Nanobody design against a polymerase nucleotidyl transferase domain-containing protein

The target was a polymerase nucleotidyl transferase domain-containing protein from the Terrabacteria group.

Target sequence: MSSRLPLLSPDLAEVCQRYGVRRLLLFGSFARGEADEESDVDLLVEFFPGRTPGLGFARLQEELTRLFGRRVDLHTLGSLSPYLREEVLREARPIHEAA

Starting nanobody, numbered sequentially along the chain: QVQLQESGGGLVQAGGSLRLSCAASEHNSSINIGGWFRQAPGKEREFVAAISLRTDSTYYADSVKGRFTISRDNAKRTQYLQMSSLKPEDTAVYYCAASVVKIIATFPLLYIYWGQGTQVTVSS

In silico complex, binder last:
């Protein structure tokens, strides 16, 4: 079974490294194969312990929005409502993992 | 709705060349990335090549780098995959795809438009 990790642009890898991102996962309409021209990119982020975010979280979301060229809705596991966590984790697909 | 249609597939001997075309049914300014994927029997669909329609930056899977060239002609709403030095392991159904994100990605779920595929068969 082949890896599902995308070949990421160097720019995405650099942004993730700068913000201490351990994993970045796609969920929502893109992950379900339901996205259209107006869909936002829903991302779940995991940071290395002790890294993040205060103002860094909003800056990371802005940087990702610039890279993707469309609105990125950035979340941590903790920011998801408990109702959604199981569903999101089931459908989420990693697009970046730190080495 | 944009529809993508591949053409140019066929049977070719190893070492030969083919050019695949992918025409879009209409202009769509939201499309930023054109891509090609392929799927061999019994295998997962795999990334082949992508091009940014804004910058012409290109990216290739390692298995085809140096042998395949992606290009595009915006006036004709068409993208191309020039395949050279073909090998039997290049045998697959080739799909063109398009994405609304600006980042070049090998991940099929980021592509929202897909063609129906064209068969390429490389005989030894």
């Amino acid at each position: 079974m082949s890896s599902r990790l995308p070949l990421l642009s160097p720019d995405l890898a650099e942004v993730c490294q700068r913000y201490g991102v351990r994993r970045l996962l796609l969920f929502g309409s893109f992950a379900r194969g339901e996205a259209d021209e107006e869909s936002d990119v829903d991302l779940l982020v995991e940071f290395f312990p002790g890294r993040t975010p205060g103002l860094g979280f909003a800056r990371l979301q802005e940087e990702l929005t610039r890279l993707f060229g469309r609105r990125v809705d950035l979340h941590t596991l903790g920011s998801l409502s408990p109702y959604l966590r199981e569903e999101v984790l089931r459908e989420a697909r990693p697009i970046h993992e730190a080495a | 709705q944009v529809q993508l249609q591949e053409s140019g597939g066929g049977l070719v001997q190893a070492g030969g060349s083919l050019r695949l075309s992918c025409a879009a049914s209409e202009h769509n300014s939201s499309i930023n990335i054109g891509g090609w994927f392929r799927q061999a029997p019994g295998k997962e669909r795999e990334f082949v090549a992508a091009i940014s329609l804004r910058t012409d930056s290109t990216y290739y899977a390692d298995s085809v780098k140096g042998r395949f060239t992606i290009s595009r002609d915006n006036a004709k709403r068409t993208q191309y995959l020039q395949m050279s030095s073909l090998k039997p392991e290049d045998t697959a159904v080739y799909y063109c795809a398009a994405s609304v994100v600006k980042i070049i990605a090998t991940f099929p779920l980021l592509y929202i438009y897909w063609g129906q595929g064209t068969q390429v068969t490389v005989s030894s």

All structures and binding effects described here were predicted by computer, not measured.

Mutant 1. Changing Ile103 to Gln and Thr106 to Leu, both in the nanobody's CDR3, moved predicted binding downward. Ile103 had rested against the target's Ser9, Leu12 and Phe68, whereas Gln103 reached only Leu67. Position 106 stayed at the fringe with either side chain. A polar amide may have suited the greasy patch poorly, though the changes were not separated. The starting design remained the running best.

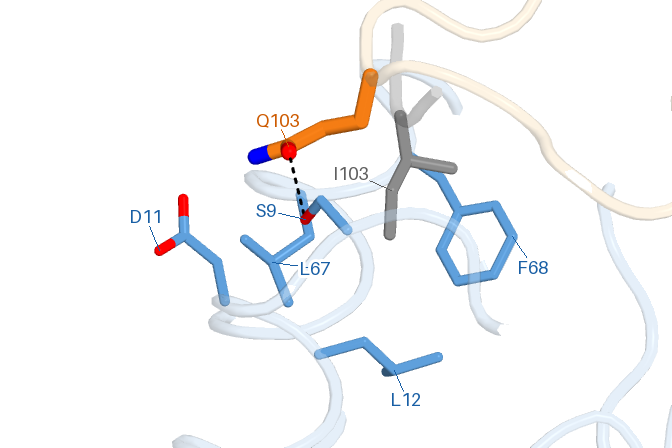
Ile103 to Gln near target Ser9, Leu12, Leu67 and Phe68, with the old side chain gray, the new one orange and target residues blue. Here and below, any dashes link polar atoms that lie close in one sampled model; the text follows the consensus of the predictions, so the two can differ.

Mutant 2. With Val100 to Tyr and Lys102 to Leu, modelled binding came out far weaker than for the running best. Val100 had lain against target Glu37 and Arg70, and Lys102 had made a backbone-to-backbone hydrogen bond with target Phe68. The mutant could not be placed reliably on the target, so there were no new contacts to explain the loss.

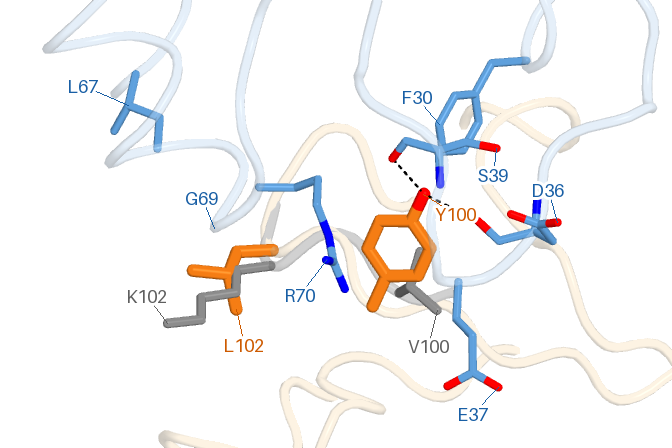
Val100 to Tyr and Lys102 to Leu, with target Phe30, Glu37, Gly69 and Arg70.

Mutant 3. Predicted binding after Tyr59 to Asp in CDR2 and Leu109 to Asp in CDR3 was sharply reduced. Position 59 went from no stable contact to grazing target Leu7. Position 109 traded its contact with target Ala31 for a salt bridge to Arg93. That pairing may not have repaid the cost of stripping water from a carboxylate, but Asp59 could also have contributed.

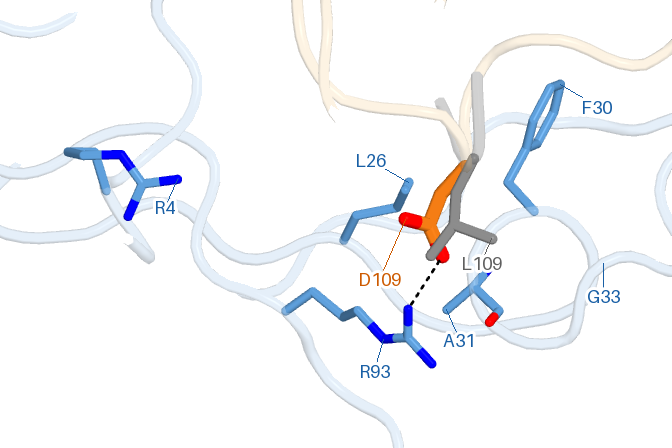
Leu109 to Asp, with target Leu26, Phe30, Ala31 and Arg93.

Mutant 4. Leu109 to Phe together with Leu110 to Pro sent expected binding steeply down. The leucines had covered the target's Ala31, Leu26 and Phe30, and the mutant had no dependable binding mode. Proline restricts the backbone and cannot reach as far as leucine, which may have disturbed this hydrophobic contact, as might the bulkier Phe109.

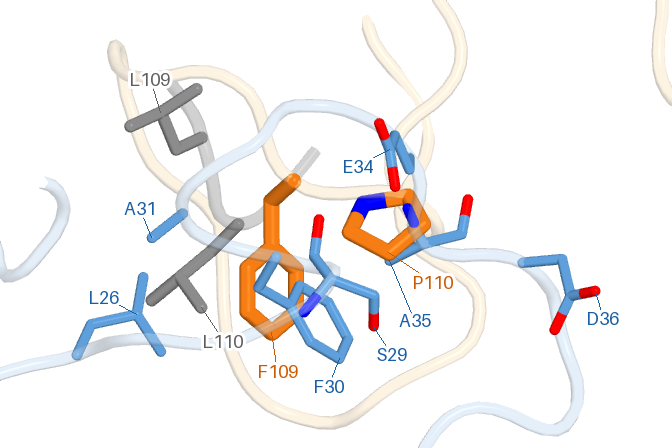
Leu109 to Phe and Leu110 to Pro, laid onto the earlier design's pose beside target Leu26, Phe30 and Ala31.

Mutant 5. With Tyr59 to Ile and Val100 to Tyr, computed binding was much weaker than for the running best. Ile59 only brushed target Leu8. Tyr100 kept valine's neighbours and added a hydrogen bond to target Glu37, but the nanobody's Asn28 lost its own bond to that glutamate. Both mutants carrying Tyr100 had fared badly, suggesting limited room for a ring, although it was never tested alone.

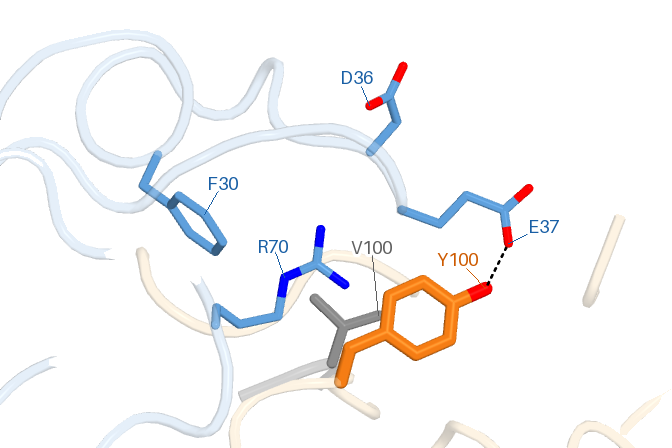
Val100 to Tyr, with target Phe30, Asp36, Glu37 and Arg70.

Mutant 6. Predicted binding after Thr106 to Ala and Phe107 to Leu was improved. Thr106 had only skimmed target residues Leu5 to Leu7, while Ala106 settled against Pro6. Leu107 also touched Pro6 but gave up the phenylalanine's contacts with target Leu26, Arg93 and Ile95. The contacts did not readily explain the gain, though smaller side chains may have let the loop sit more comfortably. This mutant became the running best.

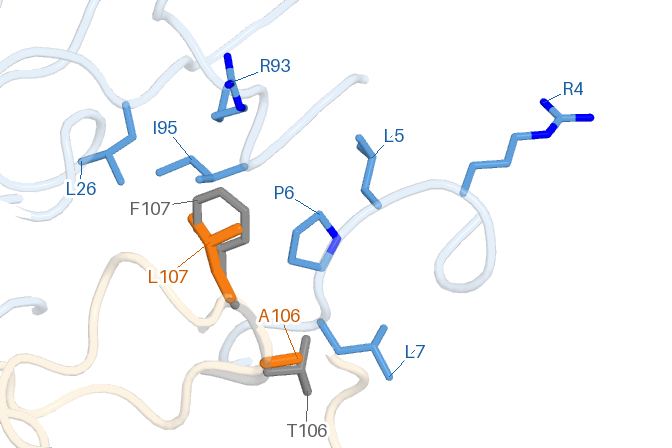
Thr106 to Ala and Phe107 to Leu, with target Pro6, Leu7, Leu26, Arg93 and Ile95.

Mutant 7. Tyr59 to Phe and Ala105 to Asn left predicted binding about level. Phe59 lay just within reach of target Leu7, and Asn105 met target Leu8 more fully than alanine had. Elsewhere, nanobody Leu107 gained target Ile95 while Ala106 lost target Pro6, so small shifts may have cancelled out. Neither change was kept.

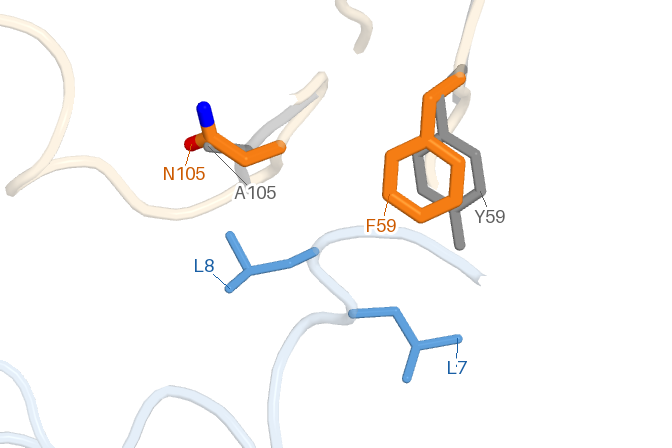
Tyr59 to Phe and Ala105 to Asn, with target Leu7 and Leu8.

Mutant 8. With Ala106 to Leu and Leu109 to Arg, modelled binding came out weaker than for the running best. Position 106 moved from target Pro6 to Leu8. Leu109 had touched target Ala31 and Arg93, while Arg109 stretched along Phe30 to Gly33 and hydrogen-bonded to the Ala31 backbone. It also brought a positive charge close to Arg93, and repulsion may have outweighed the added contact.

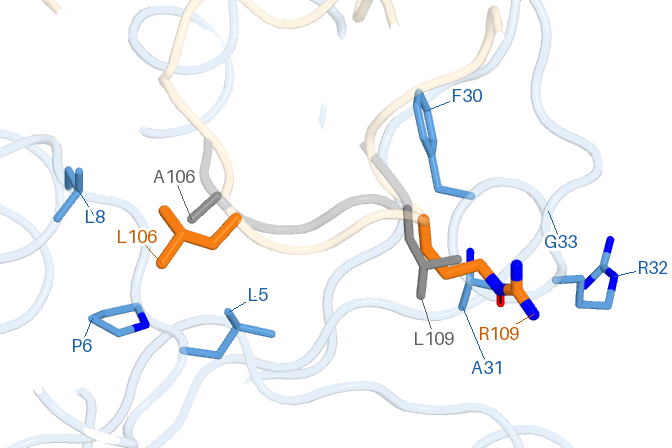
Ala106 to Leu and Leu109 to Arg, with target Pro6, Leu8, Phe30, Ala31 and Arg32.

Mutant 9. Expected binding after Val101 to Met and Ile103 to Asp was greatly reduced. Met101 kept valine's contacts with target Phe30, Phe68 and Arg70 and added Val41. Asp103, however, lost the isoleucine's hold on target Leu67 and Phe68, leaving only glancing contact. As in mutant 1, a polar residue at 103 accompanied a loss, consistent with a preference for a hydrophobic one.

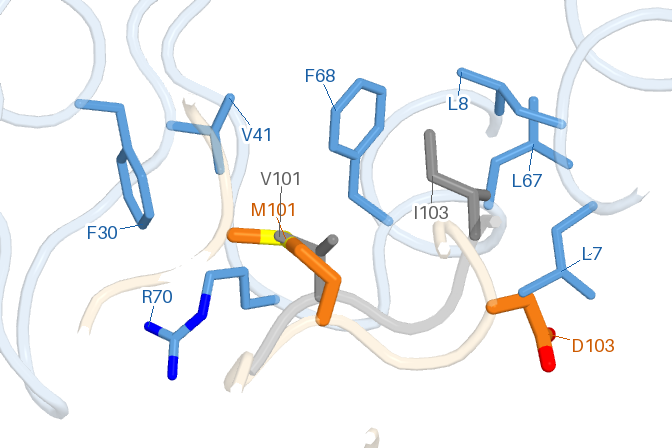
Val101 to Met and Ile103 to Asp, with target Phe30, Val41, Leu67, Phe68 and Arg70.

Mutant 10. Ala105 to Pro, made alone, moved predicted binding upward. Alanine had grazed target Leu7 and Leu8, and proline made no stable contact itself. Its neighbour Ile104, however, now reached target Leu12 and Ile95, and nanobody Leu109 gained target Leu26. The rigid ring probably held CDR3 in a shape that presented these hydrophobic side chains better. This became the running best.

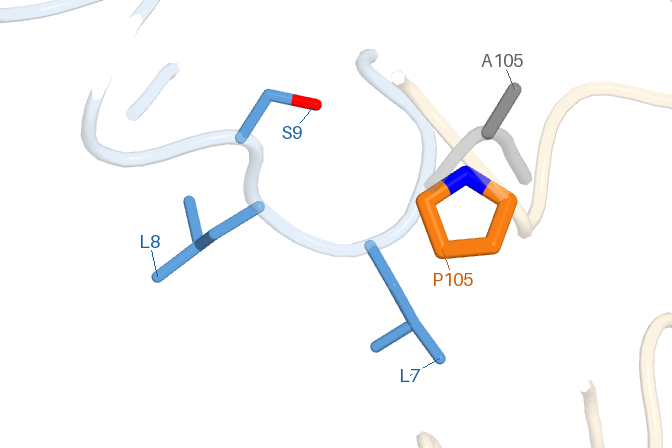
Ala105 to Pro, with target Leu7, Leu8 and Ser9.

Mutant 11. With Leu109 to Glu as the only change, computed binding was weaker than for the running best. Leucine had spanned the target's Leu26, Ala31 and Arg93. Glutamate kept the latter two and formed a salt bridge with Arg93, but lost Leu26. The charge pair apparently did not make up for the missing hydrophobic contact.

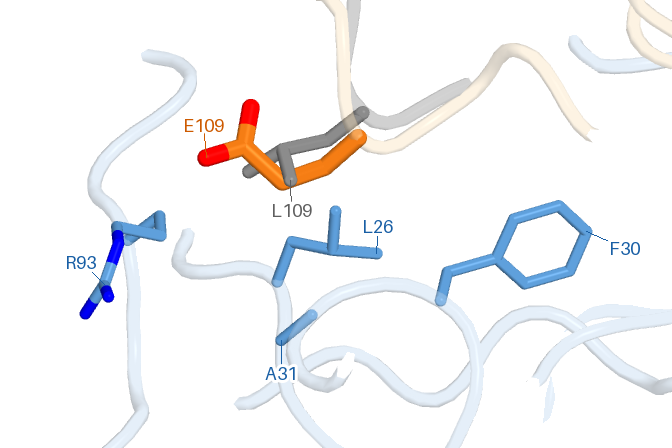
Leu109 to Glu, with target Leu26, Phe30, Ala31 and Arg93.

Mutant 12. Predicted binding after Val101 to Phe and Leu109 to Tyr fell a long way. Phe101 added target Phe30 and Val41 to valine's contacts, and Tyr109 left target Ala31 and hydrogen-bonded to the Pro94 backbone. Meanwhile nanobody Ile104 came away from target Leu12 and Ile95, and Leu110 from target Phe30. One or both rings may have pushed the loop out of its close fit.

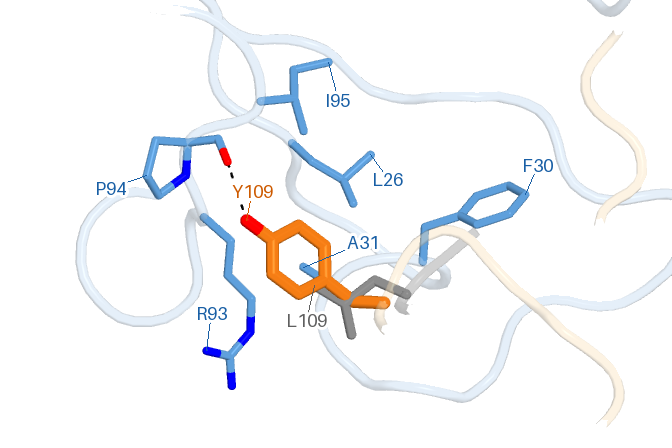
Leu109 to Tyr, with target Leu26, Ala31, Arg93 and Pro94.

Mutant 13. Leu110 to Tyr on its own drove expected binding far down. Leucine had nestled against target Leu26 and Phe30, and no trustworthy complex emerged with tyrosine. The larger, hydroxyl-tipped ring probably did not fit this hydrophobic site.

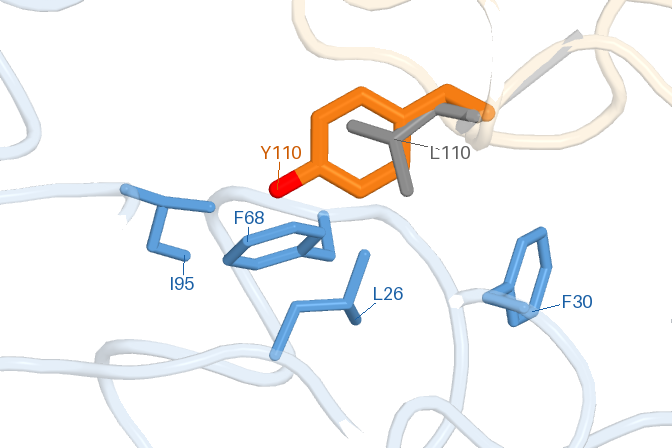
Leu110 to Tyr, with target Leu26, Phe30, Phe68 and Ile95.

Mutant 14. With Asn28 to Tyr in CDR1 and Leu109 to Lys, modelled binding came out far weaker than for the running best. Tyr28 still touched target Glu37 but lacked the asparagine's hydrogen bond. Lys109 lost target Leu26 and placed a positive charge near Arg93, as arginine had. Nanobody Ile104 also slipped off target Leu12 and Ile95. Either change could have been responsible.

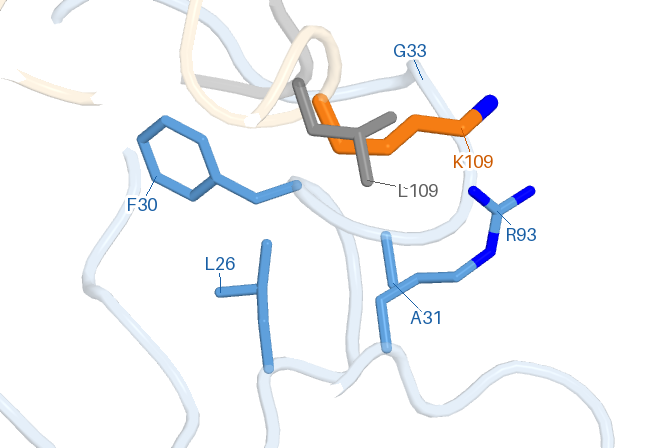
Leu109 to Lys, with target Leu26, Phe30, Ala31 and Arg93.

Mutant 15. Predicted binding after Ser30 to Arg in CDR1 and Leu109 to Glu was improved. Serine had made only marginal contact with target Glu37, whereas Arg30 lay against it and formed a salt bridge with Glu38. Glu109 again paired with target Arg93, giving up Leu26 and Ala31. Since Glu109 alone had weakened the same parent in mutant 11, the gain pointed to Arg30, whose charge complemented the target's acidic loop. Both changes entered the running best.

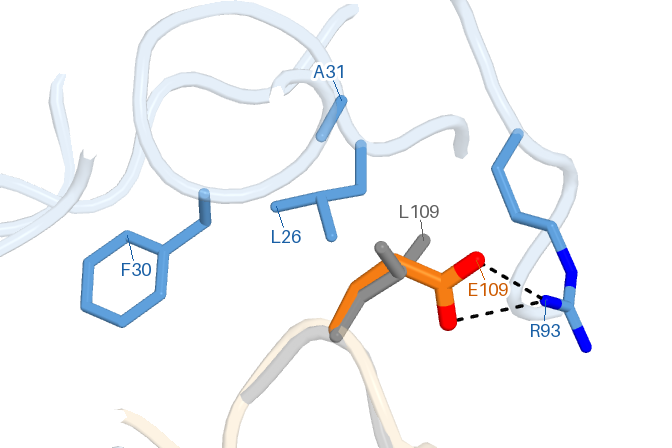
Leu109 to Glu, with target Leu26, Phe30, Ala31 and Arg93.

Mutant 16. Ala106 to Val and Leu107 to Pro took predicted binding downward. Ala106 had by then been resting on target Leu7 and Leu8, but valine only brushed Leu7. Pro107 met target Ile95 in place of Leu7 and Arg93, and nanobody Phe47 and Tyr59 both lost target Leu8. Branching at 106 or a constrained backbone at 107 may have shifted the loop.

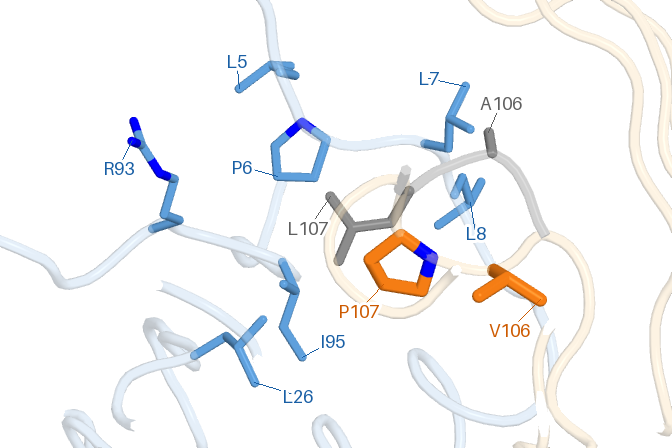
Ala106 to Val and Leu107 to Pro, with target Leu7, Leu8, Arg93 and Ile95.

Mutant 17. With Leu107 to Asn and Leu110 to Ile, computed binding was much weaker than for the running best. Asn107 left target Leu7 and Arg93 and hovered near Pro94 and Ile95. Ile110 lost target Leu26 and scarcely reached Phe30, and nanobody Ile104 came off target Leu7 and Leu12. Polarity at 107, altered branching at 110, or both probably loosened the hydrophobic fit.

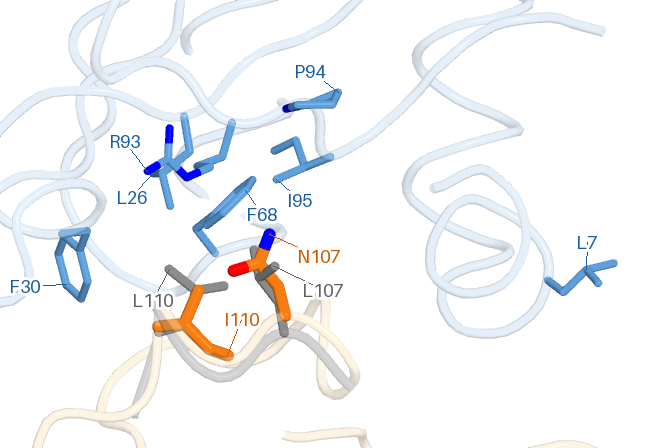
Leu107 to Asn and Leu110 to Ile, with target Leu7, Leu26, Phe30, Arg93 and Ile95.

The best design overall was mutant 15, carrying Ser30 to Arg, Ala105 to Pro, Thr106 to Ala, Phe107 to Leu and Leu109 to Glu. It was predicted to bind far better than the start, with a confidently modelled interface.

Final sequence: QVQLQESGGGLVQAGGSLRLSCAASEHNSRINIGGWFRQAPGKEREFVAAISLRTDSTYYADSVKGRFTISRDNAKRTQYLQMSSLKPEDTAVYYCAASVVKIIPALPELYIYWGQGTQVTVSS

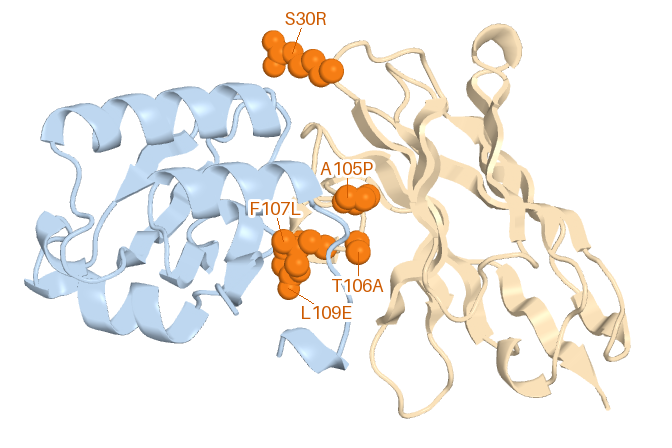
The final complex, with the target pale blue, the nanobody pale orange and side chains that differ from the start as orange spheres.

The predictions favored a CDR3 that laid moderately sized aliphatic side chains over the target's hydrophobic surface. Nanobody Val100, Val101 and Ile103 covered the region around target Phe30, Leu67, Phe68 and Arg70, with the Lys102 backbone bonded to Phe68. Ile104 reached target Leu7, Leu12, Phe68 and Ile95, and Leu110 sat on Leu26 and Phe30. Between them, the favored loop had a rigid Pro105, a small Ala106 and Leu107.

At the target's acidic loop, the predictions favored hydrogen bonds to Glu37 from nanobody Asn28 and Tyr113, with Ile112 alongside and a positive residue at 30 pairing with target Glu38. At 109, glutamate was retained opposite target Arg93, but leucine did better in the only direct comparison.

The predictions disfavored tyrosine at 110. From paired changes, and so less certainly, they also argued against aromatic rings at 100, 101 and 109, polar residues at 103 and 107, larger side chains at 106, proline at 107, proline or isoleucine at 110, and aspartate or a positive charge at 109.